# Side-chain swaps in an antibody against a RelE/StbE toxin

The target is a bacterial type II toxin-antitoxin mRNA interferase toxin of the RelE/StbE family: MQARWLRKALRNLEQAHDYIAKDDPEAAIRTALKIQVAVEQLVQFPLMGRVGRVKGTRELVIANTPYFVVYRLKDNTVEILRVLHTSRRYPD

The starting antibody Fv, numbered sequentially along each chain, is: VH: QVQLQQSGAELSKPGASVKMSCKASGYFFTLHFMHWIKQRPGQGLEWIGYILPLNGQTEYNQNFKDKATLTADKSSSTAYMELSSLTSEDSAVYYCAREELPSLYWGQGTTLTVSS VL: DIQLTQSPSSLAVSAGDNVTMSCKSSQSLLDTEDGDNYLAWYQQKPGQSPKLLIYWASNRDSGVPDRFTGSGSGTDFTLTISRVQVEDLAIYYCHQSYDPMTFGGGTKLEIK

The predicted pose of the binder on its target:
Amino acid sequence: MQARWLRKALRNLEQAHDYIAKDDPEAAIRTALKIQVAVEQLVQFPLMGRVGRVKGTRELVIANTPYFVVYRLKDNTVEILRVLHTSRRYPD
Amino acid sequence: QVQLQQSGAELSKPGASVKMSCKASGYFFTLHFMHWIKQRPGQGLEWIGYILPLNGQTEYNQNFKDKATLTADKSSSTAYMELSSLTSEDSAVYYCAREELPSLYWGQGTTLTVSS
Amino acid sequence: DIQLTQSPSSLAVSAGDNVTMSCKSSQSLLDTEDGDNYLAWYQQKPGQSPKLLIYWASNRDSGVPDRFTGSGSGTDFTLTISRVQVEDLAIYYCHQSYDPMTFGGGTKLEIK
Repeated sequence: MQARWLRKALRNLEQAHDYIAKDDPEAAIRTALKIQVAVEQLVQFPLMGRVGRVKGTRELVIANTPYFVVYRLKDNTVEILRVLHTSRRYPD
Repeated sequence: QVQLQQSGAELSKPGASVKMSCKASGYFFTLHFMHWIKQRPGQGLEWIGYILPLNGQTEYNQNFKDKATLTADKSSSTAYMELSSLTSEDSAVYYCAREELPSLYWGQGTTLTVSS
Repeated sequence: DIQLTQSPSSLAVSAGDNVTMSCKSSQSLLDTEDGDNYLAWYQQKPGQSPKLLIYWASNRDSGVPDRFTGSGSGTDFTLTISRVQVEDLAIYYCHQSYDPMTFGGGTKLEIK
């Protein structure tokens, strides 16, 4: 199983980092790292997230952060679709 | 300020390999796709592939999957492209380009000449 | 693969003319989730790297004169240059970043 980051998820991750870094640069780094580590865990345990709100997706809440990852399983790959704050409207 | 500095011109013989570099500065190198694009003299732009330096994720144009190998070094913020089994058809300018959707920001290009 | 077809392949005009060039995509570039068209236009002057002109189909990049106008959506896109100047001599490329990336064949603009 391999992780594949889609463009929207990379934008989400950078935006989350930049938002936090305005007030607390060290927290921004720690949060980005927690999200990256959690994605590495999905490679080992692809079903650890719950069934997602959008058909065909799964969601993993990132421990000790207000973020979750939206992903799907395709062709022995974990595709990382979005990185979203829990207060953000989703899917719209 | 975002800058992409590419390595100097290359003169190579058929059958050899060449590795060219693209040194990045002024942005989060690991979080952006780095694309490579070929342009033969008087010809259009041909996408080769990209690398995500974060985890080494790559995608290649099918025409280049046996020709080009993309790598990245996070510690030096440098992307690399190796071209193998060179022929005269590989003579071109090669660009690296940093993606910032939907746009590309281009390096200055590296000229490769493969002489018989 | 998403194919981009540019037309015309070349044209020659007088300074002060208005020109229009087309980019047609084999698939829609409109992402219905975010409402954006994943299409950009580049200018490549002789001996130079491509330079961004238009992003998201219609937004001018910083420093691009307002005589450059991008329009269109979905599969059909247009770059218009009003009051063409001598320095606009270039090849113009469209580019899609919807999946994963392709370029149009280019439109060469010459000034008589």

Every structure and outcome here is a computer prediction, and none has been confirmed by experiment.

## Heavy-chain L101V

We begin with heavy-chain L101V, which leaves predicted binding about the same. Leucine at this CDR-H3 position rests against target R7. Valine keeps that contact, adds target R11 and makes a backbone hydrogen bond to target E14. Elsewhere, light-chain D34 loses its salt bridge to target K8, so gains and losses may cancel. The starting design remains our template, the best design so far.

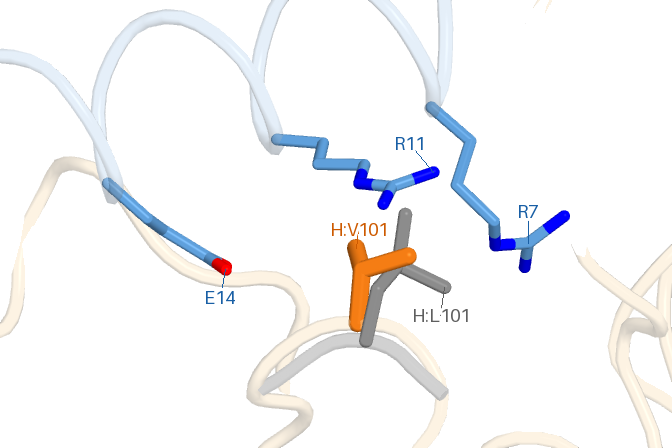
Heavy-chain L101V beside target R7, R11 and E14, with the old side chain in gray (overlaid on the new pose), the new one in orange and target residues in blue. Here and below, any dashes link polar atoms that lie close in one sampled model; some don't hold up in repeat predictions, and the text doesn't count them.

## Heavy-chain T30K + L31F

With heavy-chain T30K + L31F, the modelled interaction gets stronger. In CDR-H1, T30 has no lasting contact, whereas lysine reaches target Q36 with a hydrogen bond. Next door, leucine touches target L13 and E14, while phenylalanine lies across L13, A32 and Q36. A broad ring plausibly suits this largely nonpolar helical surface, though we cannot divide the credit between the swaps. This mutant becomes the template.

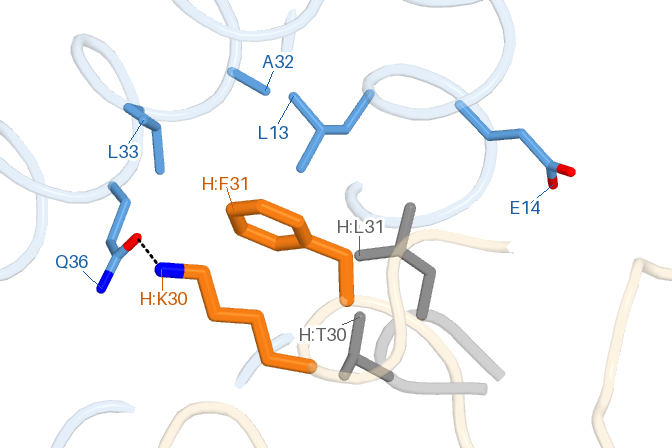
Heavy-chain T30K + L31F with target L13, E14, A32, L33 and Q36.

## Heavy-chain L52D + light-chain E33D

This pair, heavy-chain L52D + light-chain E33D, is predicted to weaken binding sharply. In the template, L52 of CDR-H2 sits against target W5 and L10, and E33 of CDR-L1 forms salt bridges with target K8 and R82. The mutant cannot be placed reliably on the target, so its contacts are unknown. A charge on a hydrophobic patch and an acid with shorter reach could both hurt. We keep neither.

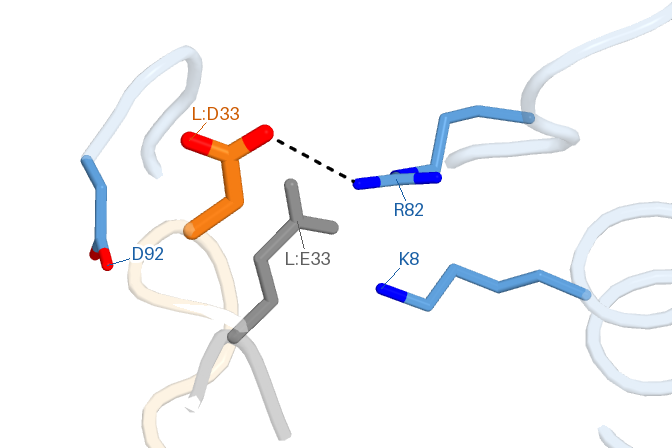
Light-chain E33D with target K8, R82 and D92.

## Light-chain Y38E

Light-chain Y38E is expected to reduce affinity. The CDR-L1 tyrosine hydrogen-bonds to target R11, and glutamate turns that into a salt bridge. But light-chain D34 and D36 lose their own bridges to R11, and light-chain W56 loses contact with it. The new acid seems to compete for an arginine that already has partners. The template stands.

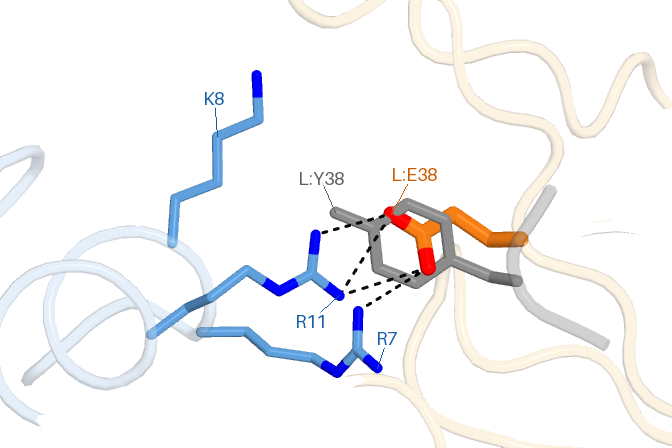
Light-chain Y38E with target R7, K8 and R11.

## Heavy-chain L52I + light-chain Y38L

Combine heavy-chain L52I + light-chain Y38L, and the modelled interaction gets much weaker. Isoleucine, branching closer to the backbone, still meets target L10 but loses W5. Leucine at light-chain 38 cannot make the tyrosine's hydrogen bond and only grazes target R11. Heavy-chain K30 and N55 also lose their hydrogen bonds to the target. Either swap could be responsible, and both are dropped.

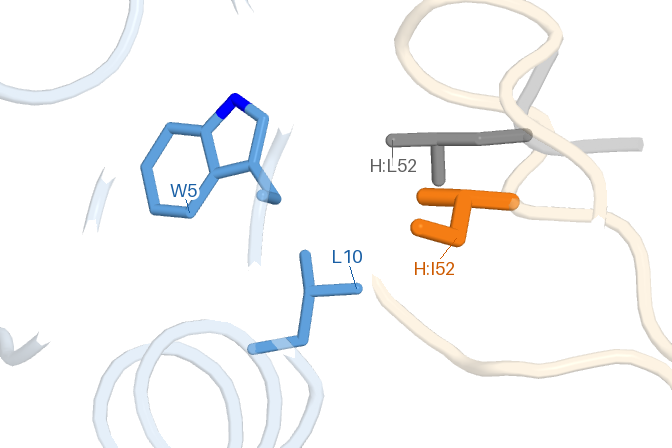
Heavy-chain L52I with target W5 and L10.

## Heavy-chain F28L + F33L

Heavy-chain F28L + F33L is predicted to strengthen binding. Both swaps trade a CDR-H1 ring for a smaller hydrophobic side chain. Position 28 moves from target I29 to H17, while position 33 stays against target R7 and L10. Perhaps the leucines let the loop settle more comfortably, but the contacts offer no clear explanation. We carry both into the template.

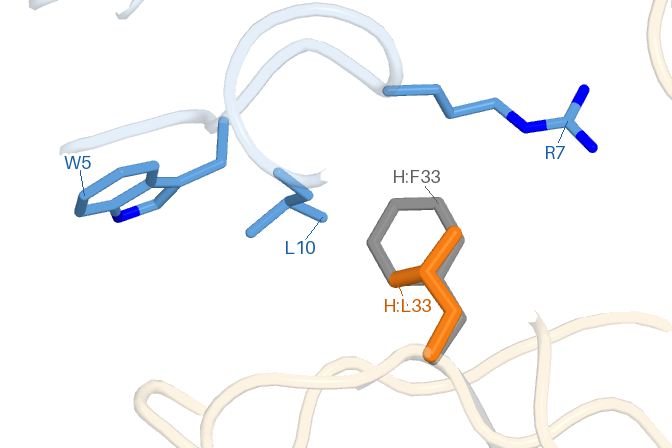
Heavy-chain F33L with target W5, R7 and L10.

## Heavy-chain L52D + R98G

For heavy-chain L52D + R98G, expected affinity falls steeply. Aspartate loses target W5 and hardly reaches L10, while glycine removes the salt bridge from CDR-H3 R98 to target E14. The antibody shifts on the target: heavy-chain L28 and F31 leave target H17 and L13 and move toward I29. Losing hydrophobic and charged anchors together probably unseats it, and we keep the template.

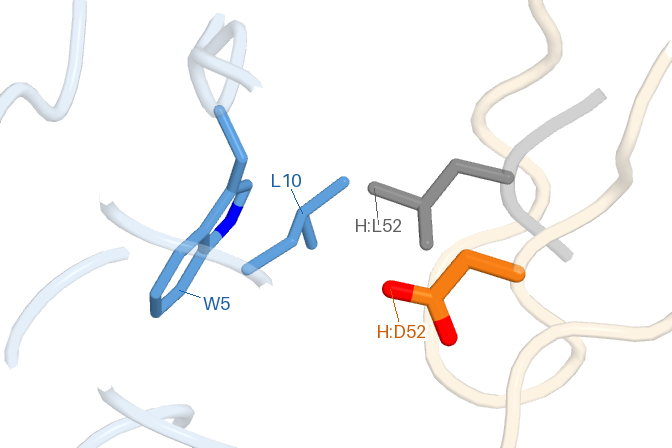
Heavy-chain L52D with target W5 and L10.

## Light-chain S97D + P100N

In CDR-L3, light-chain S97D + P100N makes the modelled interaction far weaker. Both original residues hold target R7 through backbone hydrogen bonds. Aspartate instead forms salt bridges with target R7 and R11 and a backbone bond to R11, while asparagine scarcely touches R7. Proline restricts a backbone, so replacing it may loosen the loop that positions those original bonds. This mutant is set aside.

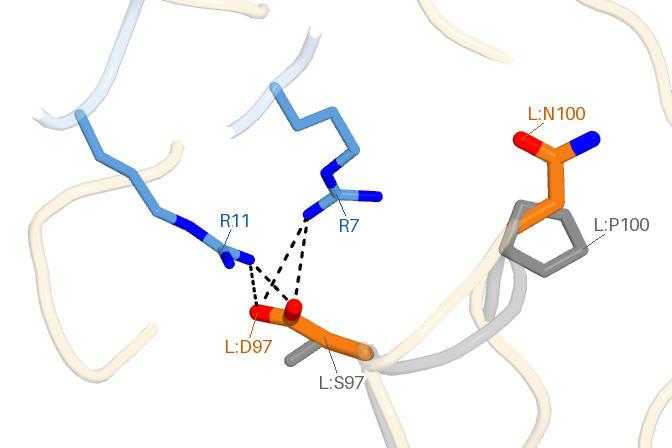
Light-chain S97D + P100N with target R7 and R11.

## Heavy-chain F31M

Heavy-chain F31M is predicted to weaken binding. Phenylalanine spans target L13, A32 and Q36, and methionine retains only L13. Both are hydrophobic, so the likely difference is shape: a flat ring covers surface that a slender, flexible chain leaves open. F31 stays.

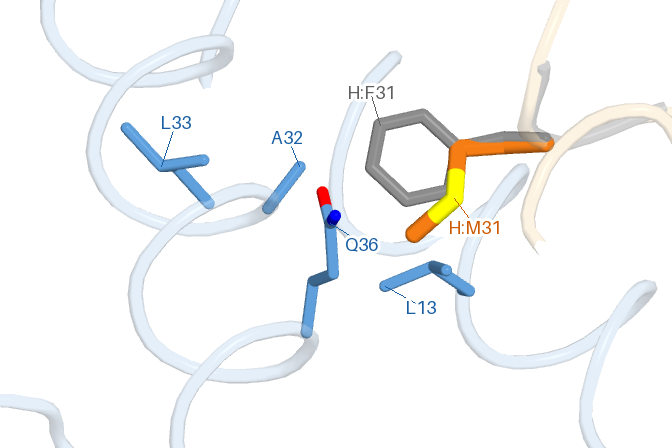
Heavy-chain F31M with target L13, A32, L33 and Q36.

## Heavy-chain H32N + E99W

Next, heavy-chain H32N + E99W is expected to reduce affinity greatly. Histidine in CDR-H1 leans on target E14, which asparagine only brushes. In CDR-H3, tryptophan hydrogen-bonds to target E14 but gives up glutamate's salt bridge to target R7. Heavy-chain L33 loses R7 too. Leaving that arginine without its acidic partner is a plausible cost, although the swaps are not separated. Neither is kept.

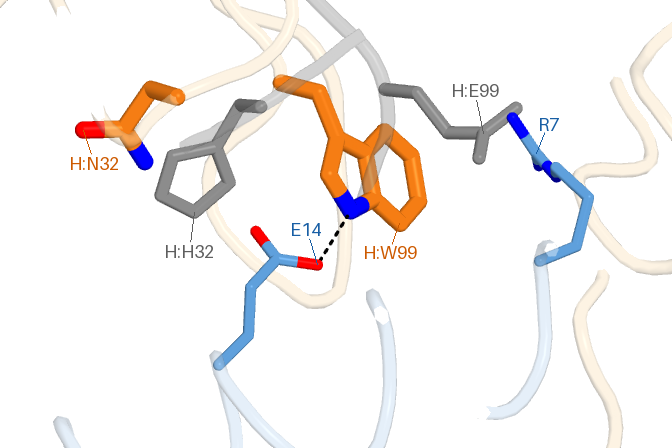
Heavy-chain H32N + E99W with target R7 and E14.

## Heavy-chain E100F + light-chain Y38W

Predicted binding holds roughly steady with heavy-chain E100F + light-chain Y38W. E100 in CDR-H3 sits close to target E14 and D18, acid against acid. Phenylalanine removes that repulsion and still touches E14. On the light chain, tryptophan rests on target K8, where the template's tyrosine only skims K8 and R11. The contacts do not show why nothing is gained, and the template is unchanged.

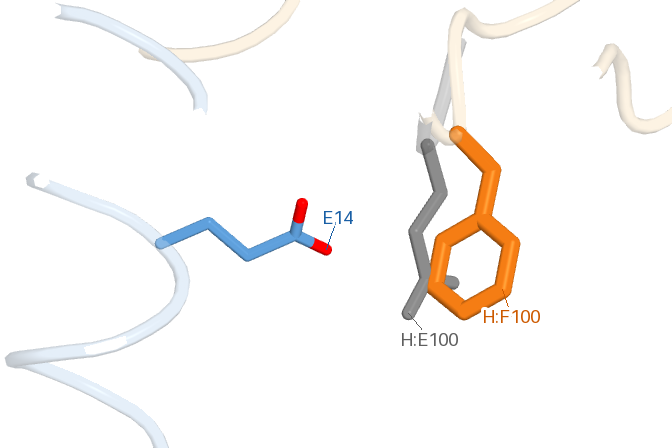
Heavy-chain E100F with target E14.

## Heavy-chain E100G

Heavy-chain E100G is expected to enhance affinity. Glycine removes the acid facing target E14 and D18 and makes almost no contact itself. Its neighbour, heavy-chain L101, leaves target R7, settles against E14 and Q15, and gains a backbone hydrogen bond to E14. The phenylalanine mutant also removed the charge, though alongside another swap, so glycine's small size or flexibility may matter as well. This is our new template.

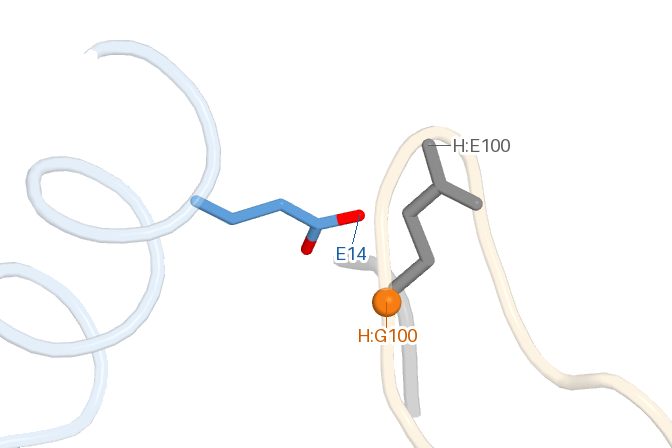
Heavy-chain E100G with target E14.

## Heavy-chain L52F + light-chain D34I

The modelled interaction gets much weaker with heavy-chain L52F + light-chain D34I. Phenylalanine still touches target W5 and L10, though it may fit differently. Isoleucine gives up the CDR-L1 salt bridge to target K8 and just grazes target Q15. A new bridge from light-chain E33 to target R88 does not compensate. Added bulk, lost charge or both could be the cause, and we discard the pair.

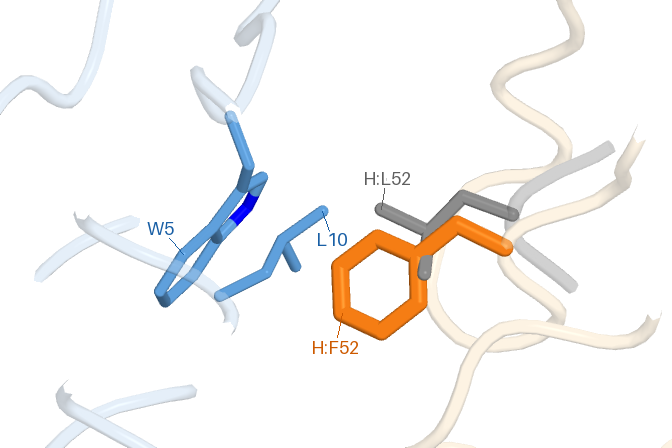
Heavy-chain L52F with target W5 and L10.

## Heavy-chain L28I + L101I

Heavy-chain L28I + L101I leaves expected affinity essentially unchanged. Position 28 still meets target H17. Position 101 still lies against target R11, E14 and Q15 and keeps its backbone hydrogen bond. These sites appear to tolerate either branching pattern, and the template keeps its leucines.

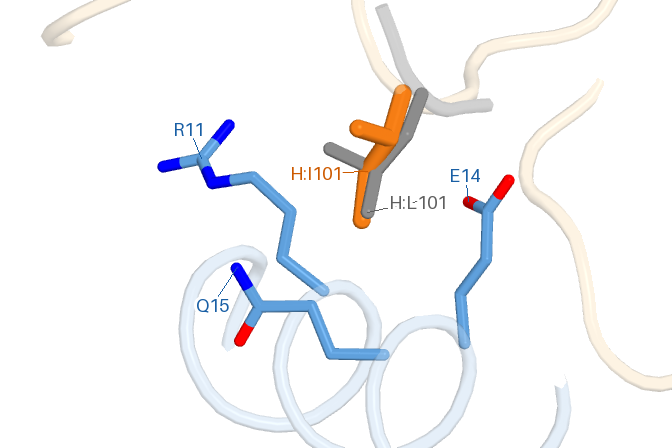
Heavy-chain L101I with target R11, E14 and Q15.

## Heavy-chain L52Y

On its own, heavy-chain L52Y is predicted to weaken binding severely. Tyrosine touches target W5 and L10, as leucine does, but its neighbours are disturbed. Heavy-chain L54 loses target W5, F31 loses target L13, and L28 loses target H17, despite new contacts from heavy-chain H32. The larger ring probably props the surfaces apart. L52 stays.

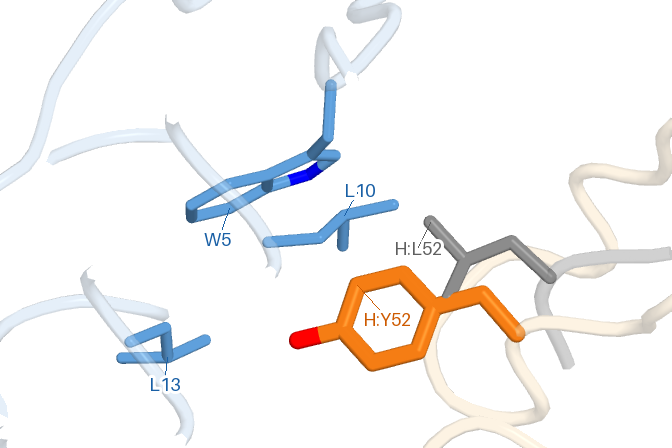
Heavy-chain L52Y with target W5, L10 and L13.

## Light-chain S97D

Light-chain S97D alone makes little difference to predicted binding. Aspartate preserves serine's backbone hydrogen bond to target R7 and adds a backbone bond and a salt bridge to target R11. The cost of taking a charge out of water may offset those gains. This points to P100N, or the combination, as the trouble in the earlier pair, though the template has changed since then. We keep serine.

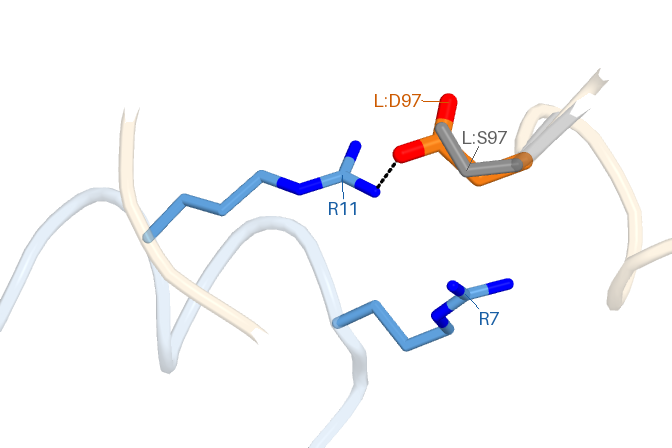
Light-chain S97D with target R7 and R11.

## The resulting design

The best design carries heavy-chain F28L + T30K + L31F + F33L + E100G with the original light chain. Its interface is modelled with confidence, and it is predicted to bind far more strongly than the starting antibody.

Its sequence is: VH: QVQLQQSGAELSKPGASVKMSCKASGYLFKFHLMHWIKQRPGQGLEWIGYILPLNGQTEYNQNFKDKATLTADKSSSTAYMELSSLTSEDSAVYYCAREGLPSLYWGQGTTLTVSS VL: DIQLTQSPSSLAVSAGDNVTMSCKSSQSLLDTEDGDNYLAWYQQKPGQSPKLLIYWASNRDSGVPDRFTGSGSGTDFTLTISRVQVEDLAIYYCHQSYDPMTFGGGTKLEIK

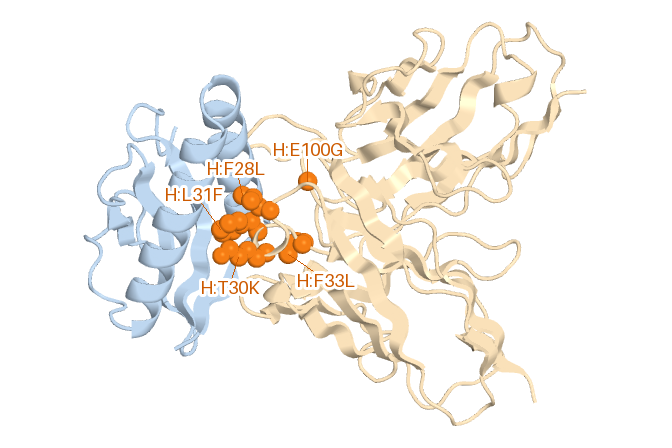
The whole final complex, with the target in pale blue, the antibody in pale orange and the side chains that differ from the start as orange spheres.

## What this target wants

The predictions favor hydrophobic side chains of well-matched shape. Target W5 and L10 suit leucine at heavy-chain 52, flanked by heavy-chain L33 and L54. Every mutant replacing L52 fares far worse, though only tyrosine is tested alone. Target L13, A32, L33 and Q36 suit phenylalanine at heavy-chain 31 better than methionine, with heavy-chain K30 hydrogen-bonding to Q36. Heavy-chain 28 and 101 accept leucine or isoleucine.

Around these patches, the predictions favor keeping the acids that meet the target's basic residues: heavy-chain E59 at target R4, heavy-chain E99 at R7, and light-chain D31, E33 and D34 at K8, with E33 also reaching R82. They also favor keeping light-chain P100, whose backbone joins that of S97 in holding target R7. Beside the target's acidic E14 and D18, glycine is preferred at heavy-chain 100.

What the predictions advise against is an acid facing that acidic patch, extra bulk or charge at heavy-chain 52, and counting on more acids around target R11, where new salt bridges bring no modelled gain.